Mutating an antibody Fv against an Asp23/Gls24 family protein

The target is an Asp23/Gls24 family envelope stress response protein from the Bacteroidota/Chlorobiota group: MAVLGSDISIDLHIVGDVELDTIRGIVQNNGRLRPELAKDLRRAIEDTTRDIIEDAGVTGCTLSVNLSLVEETVPGAPRQRVDARLDVEGDRSQLAAVDNALDTPKRARISDAAEACLDERLQERGLTDVVDCTVIVPPVQFR

The starting binder is an antibody Fv with heavy-chain and light-chain variable domains: VH: QVQLVQSGAEVKKPGASVKVSCETSGYNIEDYILSWVRQAPGHGLEWMGWILPKYDWINYAQKLQGRVTMTTDTSTSTAYMELRSLRSDDTAVYYCARSSEDSPAMAYWGQGTLVTVSS VL: DIQMTQSPSSVSASVGDRVTITCRASQGIRKKLAWFQHKPGKAPKLLIYAASNLQSGVPSRFSGSGSGTDFTLTISSLQPEDFATYYCQQYHGYTYTFGQGTRLEIK

Backbone model:
């Protein structure tokens, strides 16, 4: 068994007049990732990835998504980041097919699904004009 | 502080190749998307592709797929764009550009490199 | 690929005028849109990203708006240095595209 993975980054950027603590409140409470957001993000990433893999004819792989908060301050660009470690476990021939299936357009579907979770929270809080979400889903690599 | 300095102008014949360099400073070349953009005389800006070196992740414009190669040398903090099988309509000013800290938007630009393709 | 259509192709205006340039995407791009200013002999300059966020160092007379497919760049009171060609550019997904440009000329 081997593991093929992508280190997904989910970044909330301030693009208007809003404080960082307000942005942090979208994703965390008391230094912990909000459980309902975590659940929705895992589901969005896993289900979209599973659909892509199954449409390519690959079955029997185990998918997991591990989320973590990242405290990062960049001068002139304050943000809140969540890392999502996507892992696909299977035998080497299954994973070669998964690697081929997760091309750039397909990974864009995964990023769109994760962005939707964050966009929903931004809309609920009236923050869509002052916060922007960027999700990067890099090519998968053997771990 | 972020600087992108490109190689000098080139004159090429049809069918040749050109390799433009973009020497970066003031940041770690591995951490940001670096795009290549060109403008032919009398035409608009055309995105050619980008590279995110951290993941060895490259996306090319479909029009150029098969003719373009983008690479980086992290030891010299230099990016390269090679365009092969040159045609006269490849005559253009070629730019490298780095993403901002806040978004994928191209915030930092090289000075441009004129490539002229003529018989 | 996502097509970006700018309008108008060119505009003649006087110093002090208010100018509006529009950009339409062939599919929804949320707010993943940038505006650039380009003058002959110079590198393009980022004006606005995320549809409405002003890049550092850009004068406040520039503003952007829009979401989804329809976007607008506004220059509230033209200055002599604003005569240039303006481009929108989408960065939704992993391939980018520019609009065809709008040339802003002195009347």
């Amino acid at each position: 068994m081997a593991v093929l993975g992508s280190d997904i980054s989910i970044d909330l950027h301030i693009v208007g007049d809003v404080e960082l603590d307000t942005i942090r409140g979208i994703v965390q409470n008391n230094g912990r990732l909000r459980p309902e957001l975590a659940k929705d993000l895992r589901r969005a990433i896993e289900d979209t990835t599973r659909d892509i893999i199954e449409d390519a004819g690959v079955t029997g792989c185990t998918l997991s998504v591990n989320l973590s908060l990242v405290e990062e301050t960049v001068p002139g660009a304050p943000r809140q980041r969540v890392d999502a470690r996507l892992d696909v476990e299977g035998d080497r021939s299954q994973l070669a097919a998964v690697d081929n299936a997760l091309d750039t357009p397909k990974r864009a579907r995964i990023s769109d699904a994760a962005e939707a979770c964050l966009d929903e929270r931004l809309q609920e809080r009236g923050l869509t004009d002052v916060v922007d979400c960027t999700v990067i889903v890099p090519p998968v690599q053997f771990r | 502080q972020v600087q992108l300095v490109q190689s000098g102008a080139e004159v090429k014949k049809p069918g040749a190749s050109v390799k433009v360099s973009c020497e970066t400073s003031g940041y770690n070349i591995e951490d940001y998307i670096l795009s290549w953009v060109r403008q032919a005389p009398g035409h608009g800006l055309e995105w050619m592709g980008w590279i995110l070196p951290k993941y060895d992740w490259i996306n090319y414009a479909q029009k150029l797929q098969g003719r373009v190669t983008m690479t980086t040398d992290t030891s010299t903090s230099t990016a390269y764009m090679e365009l092969r099988s040159l045609r006269s309509d490849d005559t253009a000013v070629y730019y490298c550009a780095r993403s901002s800290e806040d978004s994928p938007a191209m915030a930092y630009w090289g000075q441009g490199t004129l490539v002229t393709v003529s018989s | 690929d996502i097509q970006m259509t700018q309008s108008p192709s060119s505009v003649s205006a006087s110093v002090g005028d208010r100018v509006t340039i529009t950009c339409r995407a062939s599919q929804g791009i949320r707010k993943k849109l940038a505006w650039f200013q380009h003058k002959p002999g110079k590198a393009p300059k980022l004006l606005i990203y995320a549809a409405s966020n002003l890049q550092s160092g850009v004068p406040s007379r520039f503003s952007g708006s829009g979401s989804g497919t329809d976007f607008t760049l506004t220059i509230s009171s033209l200055q002599p240095e604003d005569f240039a060609t303006y481009y929108c550019q989408q960065y939704h997904g992993y391939t980018y595209t520019f609009g065809q440009g709008t040339r802003l000329e002195i009347k």

All structures and binding outcomes here are computed, not measured. Numbering is sequential along each chain, and residues without a heavy-chain or light-chain label belong to the target.

The site spans a target helix from Thr104 to Asp119, a strand from Asp132 to Ile136, and nearby loops. Light-chain Arg30, Lys31 and Lys32 face an acidic patch formed by target Asp112, Glu115, Asp119, Asp129 and Asp132. Heavy-chain Tyr55 and Trp57 and light-chain Tyr94 gather around the nonpolar target loop from Val137 to Pro139. The starting binder is the initial running best, and each mutant is built on the running best of the moment.

The first mutant has aspartate in place of heavy-chain Tyr55, which rests on target Pro138, and arginine in place of light-chain Lys31, which touches Thr128 and pairs with Asp129. Once these mutations are made, the binder is predicted to grip far more loosely than the running best. No reliable pose emerges, but a carboxylate is plausibly a poor substitute for a ring lying against proline.

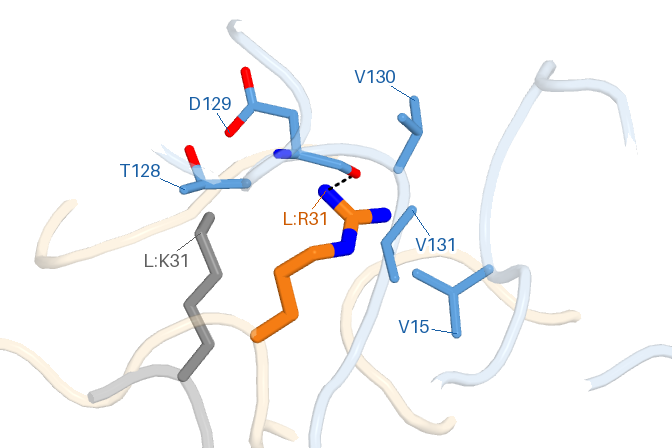
Arginine (orange) in place of light-chain Lys31 (gray), with target Thr128 and Asp129 (blue). These views use one predicted model apiece and draw its polar contacts as dashes; the text counts only contacts that most of the models share.

The next has glutamate in place of heavy-chain Tyr55, over target Pro138, and histidine in place of heavy-chain Asp102, which grazes His13, Gly76 and Ala77. For this mutant, predicted affinity falls steeply. Its contacts are uncertain, though the repeated exchange of a ring for an acid casts suspicion on heavy-chain position 55.

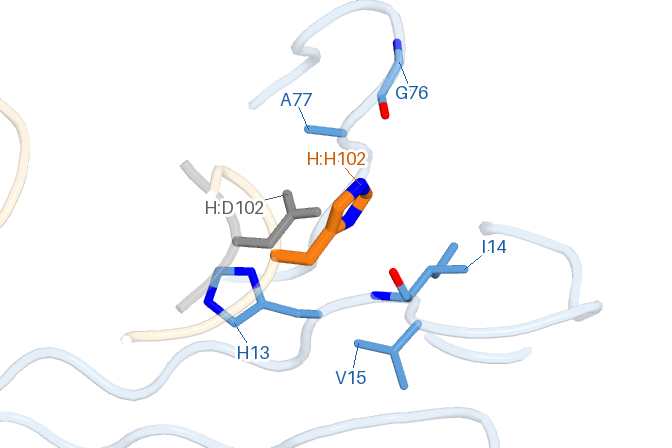
Histidine in place of heavy-chain Asp102, with target His13, Gly76 and Ala77.

A light-chain mutant has lysine in place of Arg30, phenylalanine in place of Asn53 and arginine in place of Tyr94. The original residues meet, respectively, the target's helix acids, Val15, and both the helix and the Val137 backbone. Following these mutations, the complex shows severely impaired binding in the model. With no dependable structure, the loss cannot be assigned to any one change.

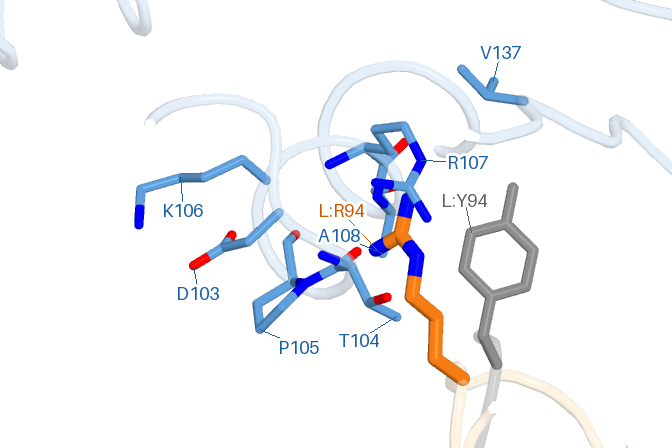
Arginine in place of light-chain Tyr94, overlaid on the earlier pose with target Thr104, Arg107 and Val137.

Next come lysine in place of heavy-chain Glu101, which brushes target His13 and Ala77, and arginine in place of light-chain Lys32, which bridges Glu115 and Asp132 and hydrogen-bonds to the Cys133 backbone. With both made, the binder is expected to grip more loosely than the running best. The arginine keeps those contacts, but light-chain Arg30 and Lys31 lose salt bridges to Asp112 and Asp129, respectively. Its bulk may disturb them, or the new lysine may be repelled by nearby target Arg79.

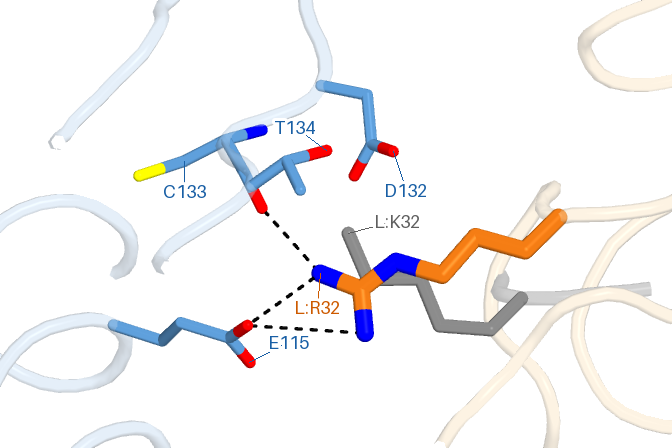
Arginine in place of light-chain Lys32, with target Glu115, Asp132 and Cys133.

A heavy-chain mutant has valine in place of Ile58 and asparagine in place of Ser103, neither previously in steady contact with the target. Its predicted affinity rises, and it becomes the running best. The asparagine only skims target Asp132, but heavy-chain Trp57 trades contact with Arg107 for a hydrogen bond to Thr104, heavy-chain Asp102 settles against His13, and light-chain Tyr49 meets Val15. The benefit therefore seems indirect.

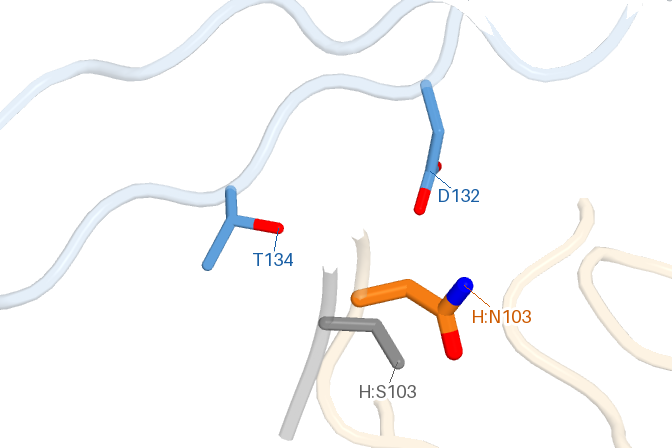
Asparagine in place of heavy-chain Ser103, with target Asp132 and Thr134.

The next mutant has serine in place of heavy-chain Tyr55, leucine in place of heavy-chain Pro104 and phenylalanine in place of light-chain Tyr94. The first two sit by target Pro138 and Thr134, while the third now hydrogen-bonds to Ser111 and the Val135 and Val137 backbones. Following these mutations, computed binding is greatly impaired. The pose is unresolved, but phenylalanine lacks tyrosine's hydrogen-bonding hydroxyl and serine covers little of a proline, so both may contribute.

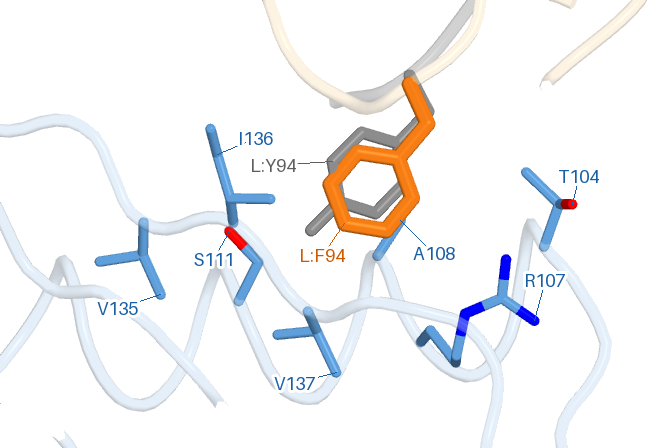
Phenylalanine in place of light-chain Tyr94, with target Ser111, Val135 and Val137.

Now consider glutamine in place of heavy-chain Asn103, near target Asp132, with asparagine in place of light-chain Arg30 and tryptophan in place of light-chain Asn53. The old arginine pairs with Asp112, Glu115 and Asp119, and light-chain Asn53 bonds to the Val15 and Asp129 backbones. Once mutated, the binder is predicted to hold much more loosely. Glutamine gains a hydrogen bond to Asp132, but the new asparagine bonds only to Glu115, and tryptophan lies on Val15 and Gly16 without the backbone bonds. Lost charge pairing probably outweighs the gains.

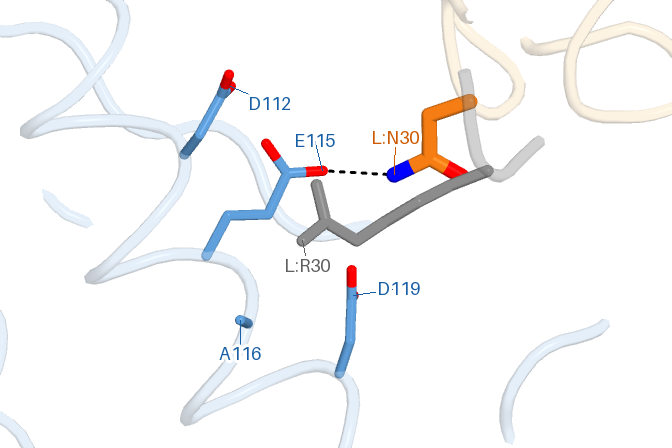
Asparagine in place of light-chain Arg30, with target Asp112, Glu115 and Asp119.

Another mutant has glycine in place of heavy-chain Tyr55, aspartate in place of light-chain Ser52 and threonine in place of light-chain Asn53. These positions adjoin target Pro138, Asp129, and both Val15 and Asp129, respectively. For this mutant, modelled affinity falls sharply. No trustworthy pose is found, though glycine removes the ring and the added aspartate could repel Asp129.

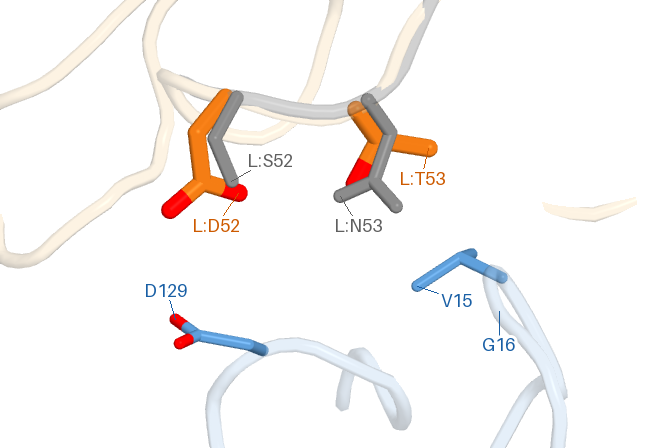
Threonine in place of light-chain Asn53 and aspartate in place of light-chain Ser52, overlaid on the earlier pose with target Val15 and Asp129.

Tryptophan in place of heavy-chain Tyr55 is then combined with glutamate in place of heavy-chain Asp102 and valine in place of light-chain Lys32. The old residues contact target Pro138, His13, and the acids Glu115 and Asp132, respectively. Following these mutations, the complex shows badly impaired predicted binding. Its geometry is uncertain, and since valine cannot form lysine's salt bridges, the result says little about tryptophan alone.

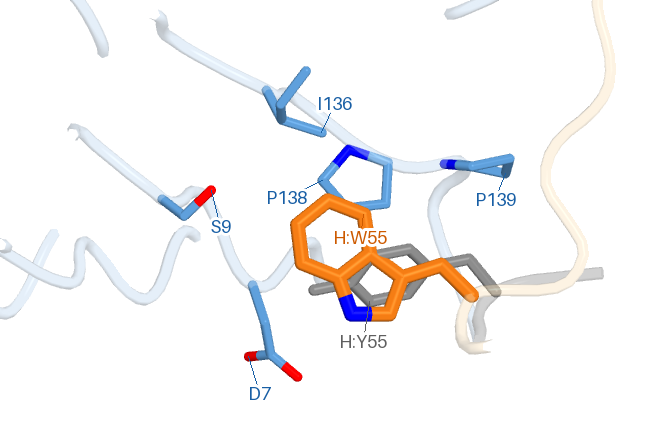
Tryptophan in place of heavy-chain Tyr55, overlaid on the earlier pose with target Pro138 and Pro139.

Glutamate in place of heavy-chain Asp102, beside target His13, returns with leucine in place of light-chain Lys32 and isoleucine in place of light-chain Tyr94, both originally bonded to the target strand's backbone. With these made, the binder is expected to grip far less tightly. The model cannot place it reliably. A likely cause is that hydrocarbon side chains cannot satisfy the acids and backbone groups here.

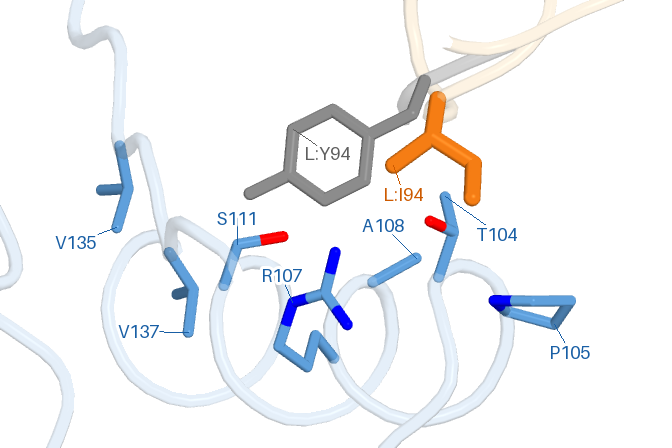
Isoleucine in place of light-chain Tyr94, overlaid on the earlier pose with target Ser111, Val135 and Val137.

The next mutant has tyrosine in place of heavy-chain Leu52 and isoleucine in place of heavy-chain Ala105, which lack steady target contacts, plus arginine in place of light-chain Lys31, the partner of Asp129. Predicted affinity rises, and all three mutations pass into the running best. The arginine exchanges the salt bridge for packing against target Thr128 and Asp129 and a hydrogen bond to the Thr128 backbone. The other two still make no steady contact, but may help indirectly, as heavy-chain Trp57 regains Arg107 and light-chain Tyr94 reaches Ile136. The first mutant had this same arginine, which suggests its trouble lay at heavy-chain position 55.

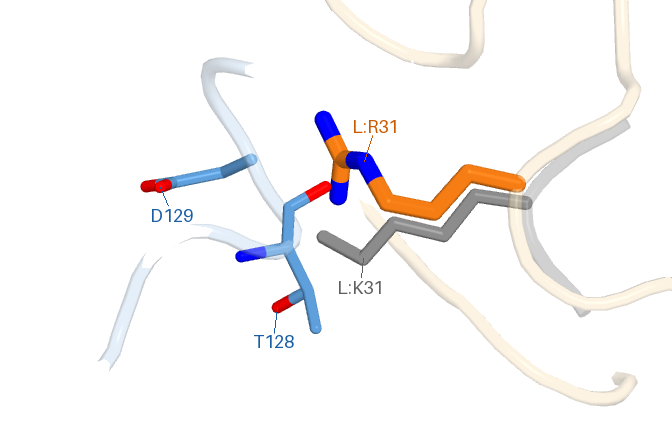
Arginine in place of light-chain Lys31, with target Thr128 and Asp129.

Next are tyrosine in place of heavy-chain Trp57, which spans target Thr104, Arg107 and Val137 to Pro139, and serine in place of light-chain Lys32, which holds Asp132 and Cys133. Following these mutations, modelled binding is heavily impaired. No clear pose results. The smaller ring may cover too little surface, and serine has neither lysine's reach nor its charge.

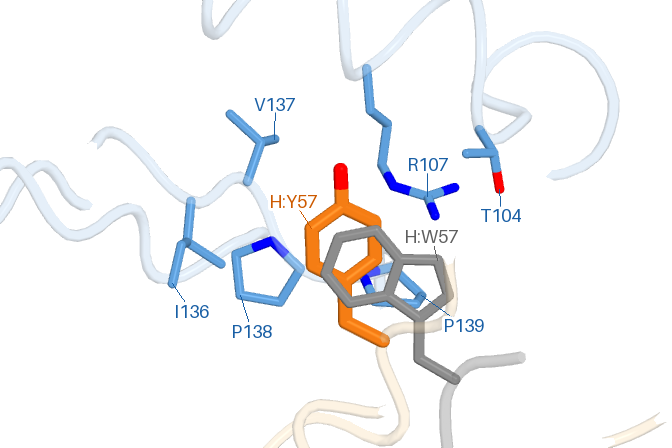
Tyrosine in place of heavy-chain Trp57, with target Thr104, Arg107 and Pro138.

Another mutant has asparagine in place of heavy-chain Asp31, which has no lasting target contact, and phenylalanine in place of heavy-chain Pro104, which grazes Thr134. Once both are made, the binder is predicted to grip more tightly, and it becomes the running best. Phenylalanine lies against target Thr134, heavy-chain Tyr52 now meets Ile136, and heavy-chain Asp102 pairs with Arg79, although it loses its His13 hydrogen bond and approaches the like-charged Asp11. Better coverage of the strand is a plausible cause, but neither mutation is tested alone.

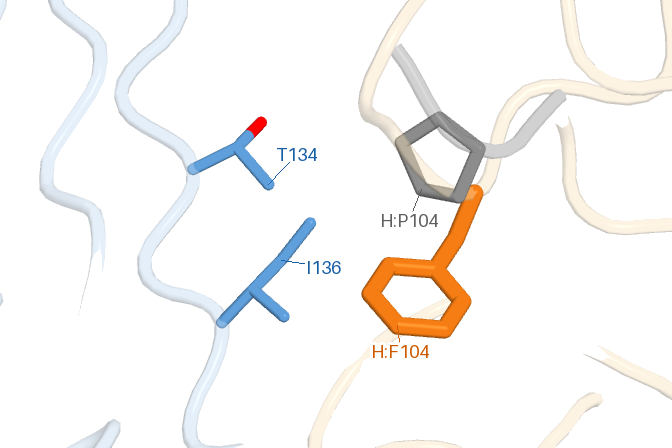
Phenylalanine in place of heavy-chain Pro104, with target Thr134 and Ile136.

A light-chain mutant has isoleucine in place of Arg31, phenylalanine in place of Asn53 and lysine in place of Tyr94. The old residues engage the target's Thr128 loop, Val15, and both helix and strand, respectively. For this mutant, computed affinity falls far below that of the running best. Isoleucine touches Asp132 instead, phenylalanine stays on Val15, and lysine keeps only the Val135 backbone bond. Losing the tyrosine's hold on the helix and the arginine's on the loop probably explains much of this.

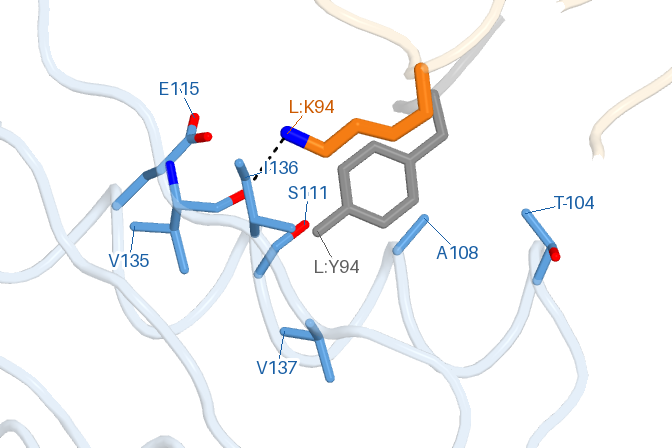
Lysine in place of light-chain Tyr94, with target Ser111, Val135 and Val137.

Then come tryptophan in place of heavy-chain Phe104, on target Thr134, and threonine in place of light-chain Gly93, at the edge of Ala108. Following these mutations, the complex shows impaired predicted binding. Threonine adds little contact, tryptophan lies on Ile136 instead of Thr134, and heavy-chain Asp102 loses salt bridges to Arg79 and Arg81. The larger ring may displace its own loop.

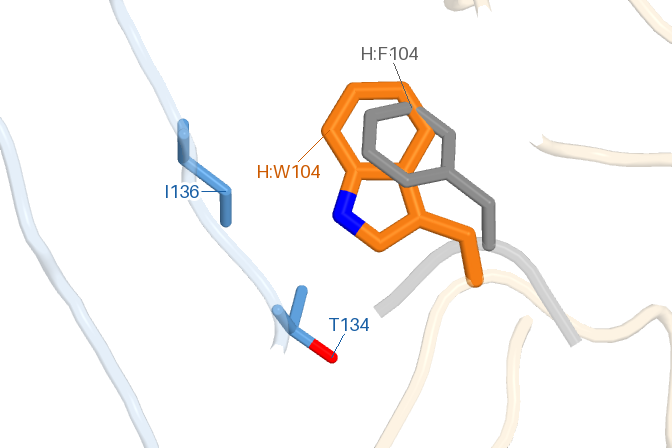
Tryptophan in place of heavy-chain Phe104, with target Thr134 and Ile136.

Leucine in place of heavy-chain Phe104, over target Thr134, is joined by threonine in place of light-chain Arg31 and isoleucine in place of light-chain Lys32, both at the acidic patch. Once these are made, the binder is expected to grip far more loosely. Leucine contacts Thr134 and Ile136, but threonine has no steady partner and isoleucine merely brushes Glu115. The loss thus seems to lie mainly with the light-chain mutations.

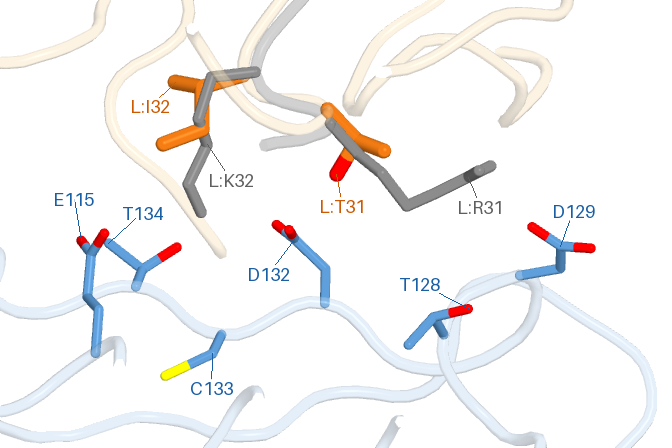
Isoleucine in place of light-chain Lys32 and threonine in place of light-chain Arg31, with target Glu115, Asp129 and Asp132.

Another light-chain mutant has asparagine in place of Lys32, tyrosine in place of Ala50 and valine in place of Gly93. The lysine bridges target Glu115 and Asp132, the alanine touches Asp132, and the glycine skims Ala108. For this mutant, predicted affinity drops steeply. Tyrosine bonds to the Thr128 and Val131 backbones and valine rests on Ala108, but asparagine scarcely reaches Asp132, the pose shifts, and heavy-chain Trp57 loses its packing against the helix. The added contacts apparently cannot repay those losses.

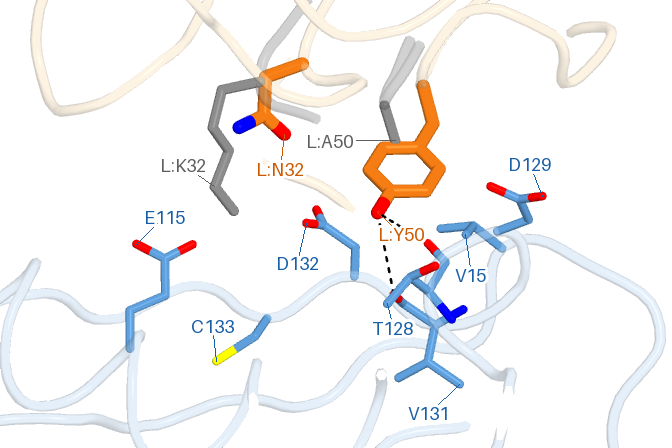
Tyrosine in place of light-chain Ala50 and asparagine in place of light-chain Lys32, with target Glu115, Thr128 and Asp132.

The overall best design carries heavy-chain Asn31, Tyr52, Val58, Asn103, Phe104 and Ile105, together with light-chain Arg31, and is predicted to bind far better than the starting binder. Its sequence is: VH: QVQLVQSGAEVKKPGASVKVSCETSGYNIENYILSWVRQAPGHGLEWMGWIYPKYDWVNYAQKLQGRVTMTTDTSTSTAYMELRSLRSDDTAVYYCARSSEDNFIMAYWGQGTLVTVSS VL: DIQMTQSPSSVSASVGDRVTITCRASQGIRRKLAWFQHKPGKAPKLLIYAASNLQSGVPSRFSGSGSGTDFTLTISSLQPEDFATYYCQQYHGYTYTFGQGTRLEIK

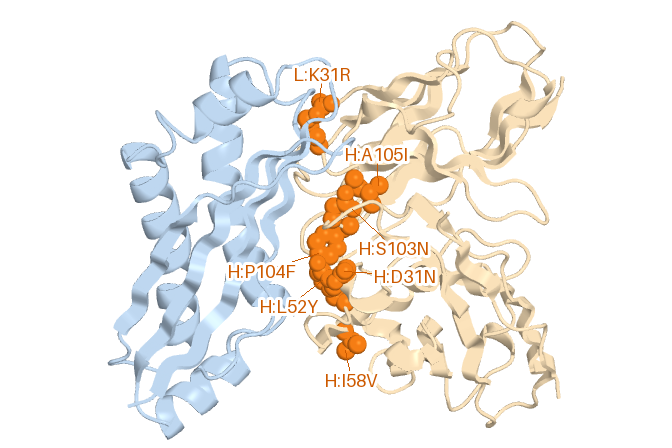
The final complex, with the target pale blue, the binder pale orange and the side chains that differ from the start as orange spheres.

Against this target, the predictions favor long, positive side chains at the acidic patch: light-chain Arg30 on the helix, light-chain Arg31 at Thr128 and Asp129, and light-chain Lys32 between Glu115 and Asp132. They favor aromatic rings around the proline-containing loop, supplied by heavy-chain Tyr55 and Trp57, and a tyrosine at light-chain position 94 that both packs and hydrogen-bonds. Heavy-chain Tyr52 and Phe104 extend the packing over target Ile136 and Thr134, while acidic heavy-chain Asp102 meets Arg79 and Arg81.

Because the mutations come in groups, these individual preferences remain inferences. The predictions argue against removing the light-chain positive charges, replacing the established aromatic residues, or assuming that a larger side chain of the same kind will fit better. They favor keeping that charged and aromatic core and adding packing at its edges.